# A nanobody against a bacterial alkaline-shock protein

The target was a bacterial alkaline-shock protein, or possibly one domain of it. Its binding site was largely helical, mixing hydrophobic and charged side chains.

Target sequence: MVAHSRPPGKTTVAPEVLVTIARLTTLGIPGVNRLATYPGEVNRLFDRGASEGVKINVEDDKVYIDIYVILNRDVNVREVARNIQAQVARAITEMVGMEVGRVNVHIEDIQY

Starting nanobody: QVQLVESGGGLVQAGGSLRLSCAASRRISSIYAMAWFRQAPGKEREFVAKILWVIGYTTYGDSVKGRFTISRDKGKNTVYLQMDSLKPEDTAVYYCAAEGPDPTPRDFEDYEYWGQGTQVTVSS

Predicted complex (target, then binder):
């Protein structure tokens, strides 16, 4: 009898939402100059946001994020990168409720 | 030393409004969120409102949703709590707190910086 087992529908999160959270969070962190447009790697997963400096992959209900940045001069690179990793992961978990598997930060350049 | 300084507390009649402010005495090198908590005599500390510092995402405790509004001014390192439609049960000491981005596991209540609190009293 199907009438007693009608579950609610699924809720999905558009990749654009994840990219937006990652981008805005990163850009507001002290020491970050801008997001970098990384060279033309074709992502077979077709992640949203590759041209915006953020690559998102979702596997096994976990979010994997790569962020490409240009930093200001005279910053502690390791400290800024750790800050980006921590804040992006927490913001996605708190705002969207998805588990973050990994946040990779790629320092592409230092702005002069 | 970083200090959080609350202001704006006081005595107000039920149905009235107050705005609390909390300013950092100097820049915190990294802020993930700022929040307000409250504690009435003989009760446990209660979450009131939280704002993610950079992105501005807000969350509220169920008892204040729709009546209180948290906001921030990043240029002044200040968070605000606008309290409208106040009720006698809102009477409490209100504490400002700030949370850093530290990825090290912590207790769910482990805010790094706390203010001294400001008293809000709502008379019937």

All structures and binding outcomes here were computed, and none was measured in an experiment. Residues are numbered sequentially along each chain, not by an antibody scheme. Each candidate was made from and compared with the parent, the best design up to that point.

## 1. L52F and D102Y

L52F with D102Y sharply weakened predicted affinity, and no reliable complex emerged. In the parent, Leu52 in CDR2 lay against target Met95, and Asp102 in CDR3 formed a salt bridge with target Arg82. Added bulk or lost charge could have been responsible.

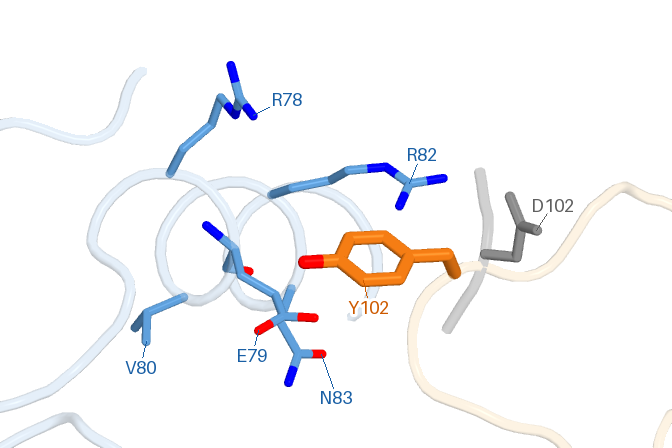
D102Y near target Arg82 and Asn83, with the old side chain gray, the new one orange and target residues blue. Throughout, dashed lines are the polar contacts of just the one model drawn; only those that persist from model to model count as bonds in the text.

## 2. Y57L and D102E

For the Y57L/D102E candidate, predicted affinity fell steeply, leaving the binding mode uncertain. Tyr57 in CDR2 had rested on target Met95, and leucine lacks its flat ring. Glutamate kept the charge that paired with target Arg82, but its extra length may have fitted poorly.

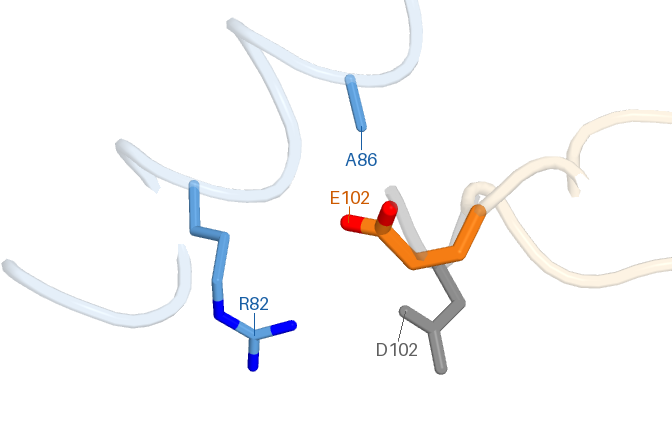
D102E beside target Arg82 and Ala86.

## 3. Y32W and E99Y

Predicted binding after Y32W and E99Y deteriorated greatly, with no dependable placement. Tyr32 in CDR1 had touched target Gln87 and Arg90 and hydrogen-bonded to Glu94 and the Arg90 backbone. Binder Glu99 in CDR3 had formed a salt bridge with that arginine. Larger rings may have crowded this spot while removing a favorable charge.

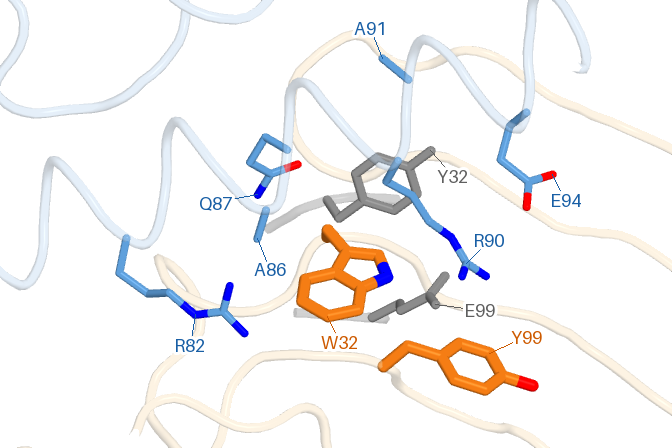
Y32W and E99Y near target Gln87, Arg90 and Glu94.

## 4. K50R and P103F

K50R with P103F had lower predicted affinity than the parent. Like the CDR2 lysine it replaced, Arg50 paired with target Glu94 while lying near the like-charged Arg90. Neither residue at CDR3 position 103 made steady contact. The binder shifted, however, and its Tyr32 traded target Arg90 and Glu94 for Asn83, which may explain the loss.

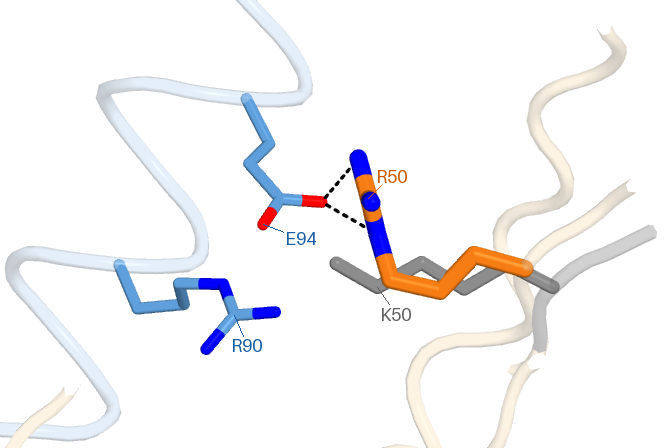
K50R beside target Arg90 and Glu94.

## 5. S30I and Y57R

S30I and Y57R cut predicted affinity severely and yielded no trustworthy structure. Isoleucine could not reproduce the hydrogen bond from Ser30 in CDR1 to target Asn83. Arginine replaced the ring against target Met95 with a flexible, charged chain, plausibly a poor partner for methionine.

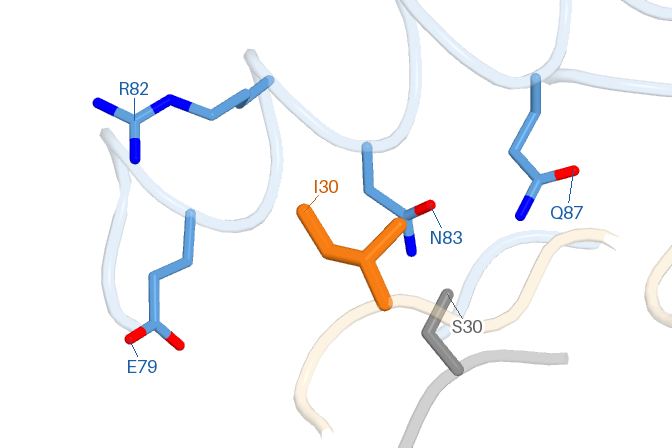
S30I near target Asn83 and Gln87.

## 6. V54T and P101T

With V54T and P101T, predicted affinity dropped far below the parent's, and the complex was poorly defined. Val54 in CDR2 had nestled against target Thr25 and Gly28, and Pro101 in CDR3 against Asn83 and Gln87. Threonine brought a hydroxyl to each contact, possibly at a cost in desolvation.

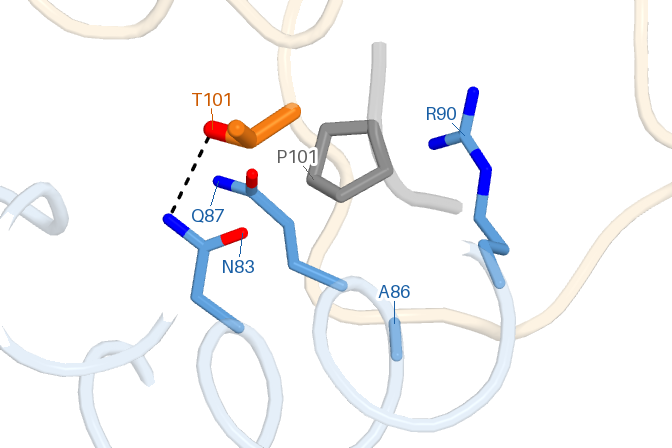
P101T near target Asn83 and Gln87.

## 7. E99H and P103E

Modelled binding worsened after E99H and P103E. His99 touched and hydrogen-bonded to target Arg90, but the salt bridge was gone, and binder Glu103 found no steady partner. The nanobody moved, and its Tyr32 lost its hydrogen bonds to target Arg90 and Glu94. New packing by binder Tyr32 and Leu52 apparently did not compensate.

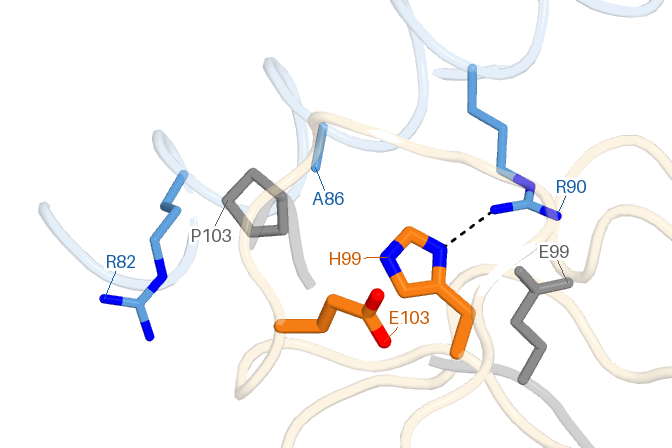
E99H and P103E near target Arg82, Ala86 and Arg90.

## 8. S30H and I31G

The CDR1 changes S30H and I31G diminished predicted affinity. His30 leaned on target Pro30 instead of bonding to Asn83, while position 31 only grazed target Gln87 before and after. The accompanying shift broke the hydrogen bonds of binder Tyr32 and moved Leu52 from target Met95 to Glu94, so the cost may have been partly indirect.

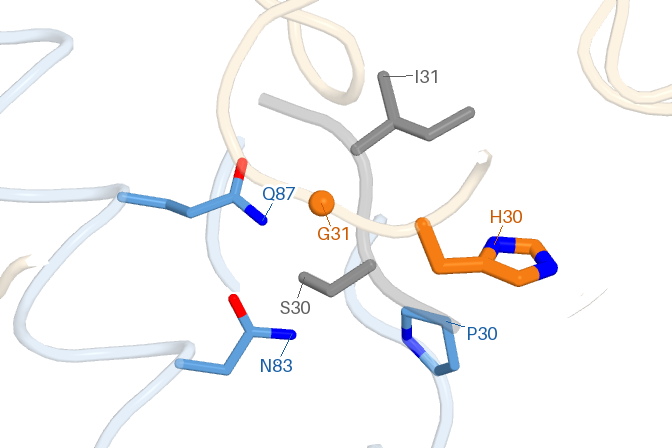
S30H and I31G near target Pro30, Asn83 and Gln87.

## 9. Y32E and D102E

Y32E with D102E weakened predicted affinity drastically, and no convincing arrangement was found. Glu32 replaced a packing ring with a negative charge where target Glu94 could repel it. The longer acid at binder position 102 again confounded the interpretation.

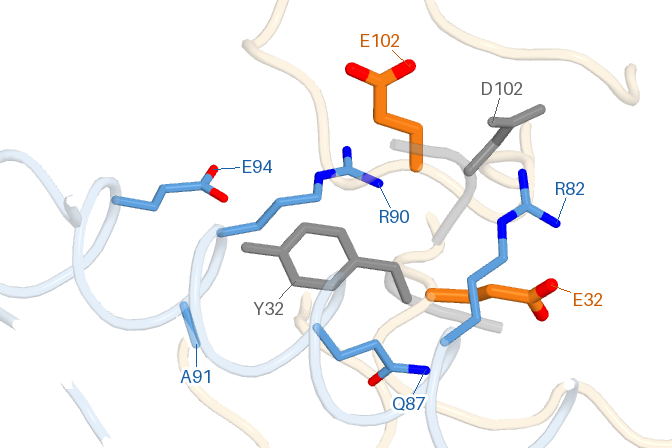
Y32E and D102E near target Arg82, Arg90 and Glu94.

## 10. K50N and E99G

For K50N with E99G, computed affinity plunged, and the binder could not be placed with confidence. The changes removed the charges that had paired with target Glu94 and Arg90, respectively. Losing these neighboring salt bridges together was a likely cause.

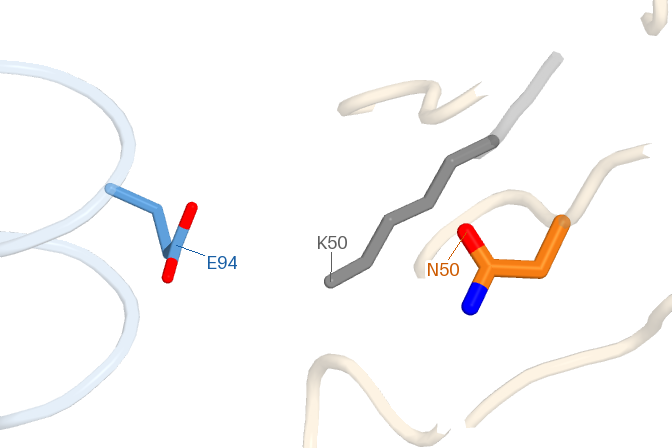
K50N beside target Glu94.

## 11. Y32F and V54I

Predicted binding improved after Y32F and V54I, and this candidate became the parent. Phe32 gave up tyrosine's hydrogen bonds but packed against target Gln87, Arg90, Ala91 and Glu94. Ile54 kept target Thr25 and Gly28 and also reached Ile29. Broader nonpolar contact seemingly outweighed the lost bonds, although binder Ile55 left target Leu24 and binder Glu99 now lay near the like-charged Glu94.

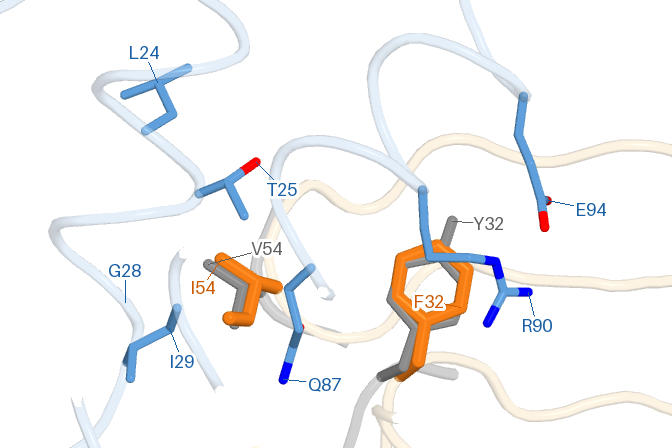
Y32F and V54I among target Thr25, Gly28, Ile29, Gln87, Arg90 and Glu94.

## 12. S29D and P101A

S29D with P101A retained roughly the parent's predicted affinity and was not carried forward. Asp29 in CDR1 lost serine's contact with target Pro30, while Ala101 still touched target Gln87. Unless the effects cancelled, neither that serine contact nor the proline ring was essential.

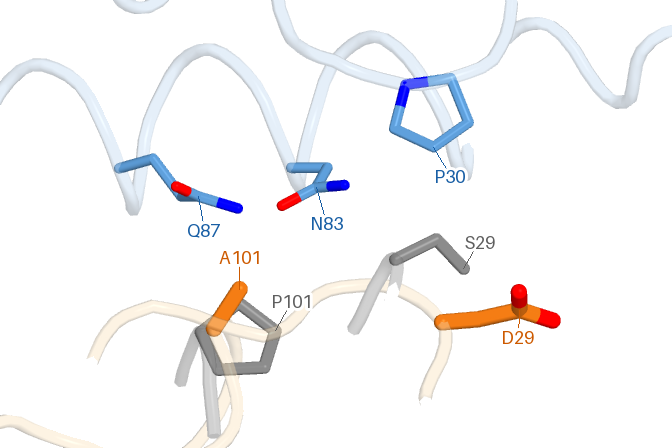
S29D and P101A near target Pro30, Asn83 and Gln87.

## 13. F32E and Y57F

F32E and Y57F greatly reduced predicted affinity, leaving no credible complex. Glutamate again put an acid where a ring had packed beside target Glu94. Phe57 kept the ring that had met target Met95 and lacked only the hydroxyl, making position 32 the likelier, though unproven, cause.

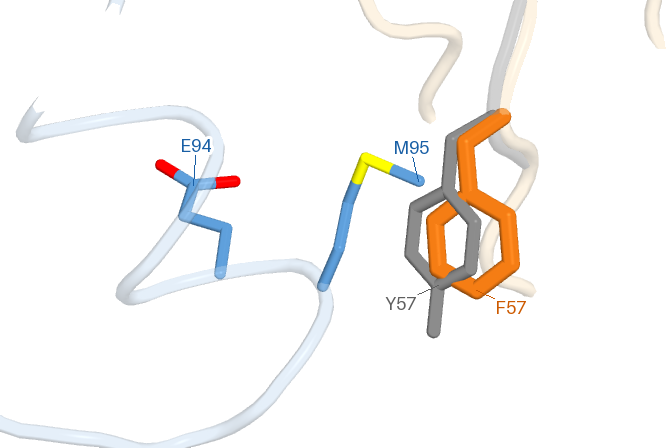
Y57F beside target Glu94 and Met95.

## 14. F32K and P101N

For F32K with P101N, expected affinity fell heavily, and the orientation remained unresolved. Lysine brought a positive charge to the patch containing target Arg90, and asparagine made the contact with target Gln87 more polar. With the glutamate candidates, this suggested that position 32 tolerated neither charge.

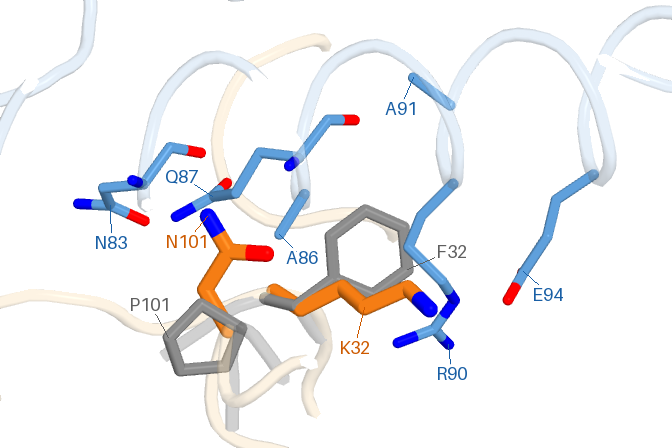
F32K and P101N near target Gln87, Arg90 and Glu94.

## 15. L52G and P101T

Modelled binding deteriorated markedly after L52G and P101T. Gly52 had no side chain to meet target Met95, whereas Thr101 still touched Gln87. Binder Phe32 lost target Gln87 and binder Ile54 lost Ile29, though Tyr57 and Ile55 gained contact with target Glu94 and Leu24, respectively. The missing leucine may have left the neighboring packing unsupported.

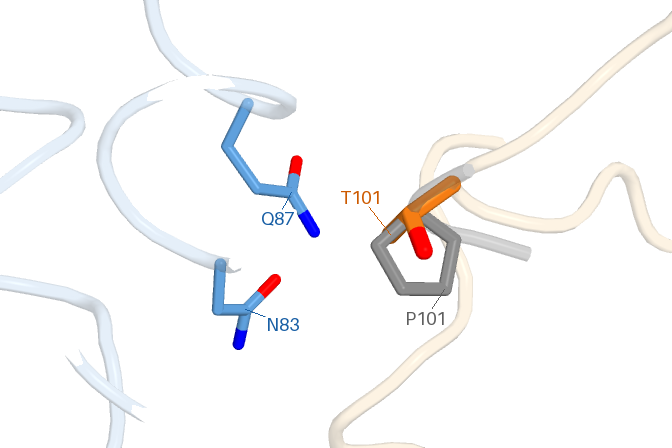
P101T beside target Asn83 and Gln87.

## 16. E99L and P103G

E99L with P103G ranked below the parent in predicted affinity. Leu99 lay against target Arg90 without a salt bridge, and Gly103 lost the contact proline made with that arginine in this parent. Relief of repulsion between binder Glu99 and target Glu94, and between binder Lys50 and target Arg90, apparently did not repay these losses.

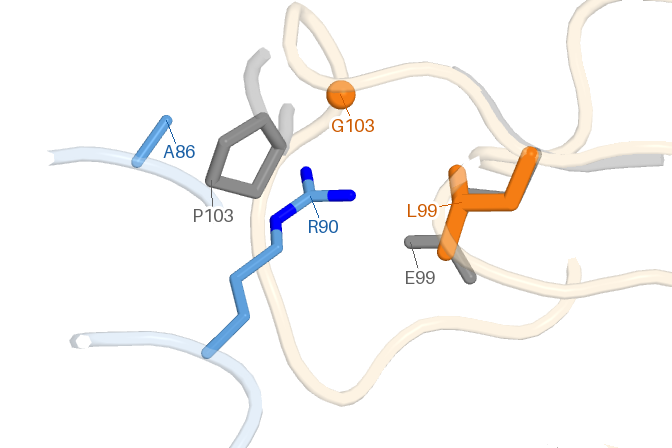
E99L and P103G near target Ala86 and Arg90.

## 17. F32L and G100L

F32L with G100L strengthened predicted affinity and was adopted. Leu32 kept target Gln87 and Arg90, exchanging Ala91 and Glu94 for Ala86. In CDR3, Gly100 had only brushed target Arg90, and Leu100 made no steady contact, so its role was unexplained.

The backbone of binder Ile31 gained a hydrogen bond to target Gln87, which binder Pro101 no longer touched. Binder Leu52 moved from target Met95 to Arg90 and Glu94, and binder Glu99 no longer lay close to Glu94. The gain may have come from this resettling.

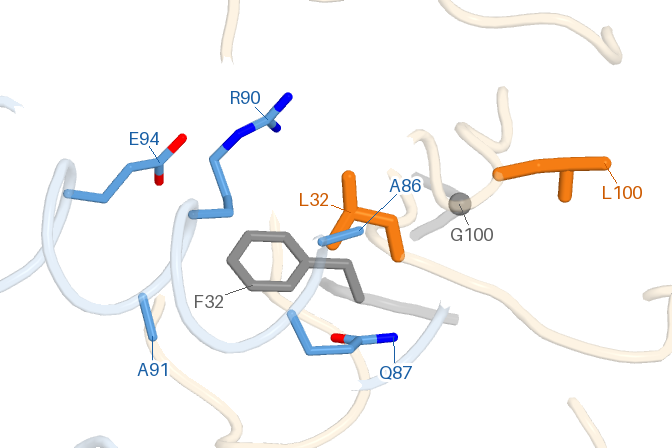
F32L and G100L near target Ala86, Gln87 and Arg90.

## The final design

Candidate 17 was the best overall. It differed from the start by Y32L, V54I and G100L, and had far better predicted binding and a confidently modelled interface.

Final sequence: QVQLVESGGGLVQAGGSLRLSCAASRRISSILAMAWFRQAPGKEREFVAKILWIIGYTTYGDSVKGRFTISRDKGKNTVYLQMDSLKPEDTAVYYCAAELPDPTPRDFEDYEYWGQGTQVTVSS

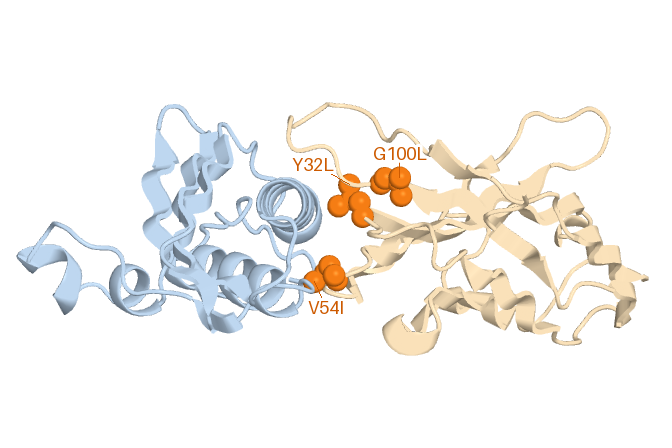
The final complex, with the target pale blue, the binder pale orange and side chains that differ from the start as orange spheres.

## What the target wanted

Because changes always came in pairs, preferences at single positions remained inferences. The predictions favored a medium-sized hydrophobic side chain at binder position 32, leucine or phenylalanine, against target Gln87 and Arg90. In CDR2 they favored Ile54 against target Thr25, Gly28 and Ile29, Leu52 along Arg90 and Glu94, and Ile55 and Tyr57 over Met95.

They also favored keeping the salt bridges from binder Lys50 to target Glu94 and from binder Glu99 to target Arg90. Every candidate that replaced either residue fared worse. The same held for binder Ser30, Asp102 and Pro103, although the first two were not among the final contacts.

The predictions argued against charge or tryptophan at binder position 32, glycine or phenylalanine at 52, threonine at 54, and replacing Tyr57. Position 101 accepted alanine, but threonine and asparagine appeared there only in much poorer candidates.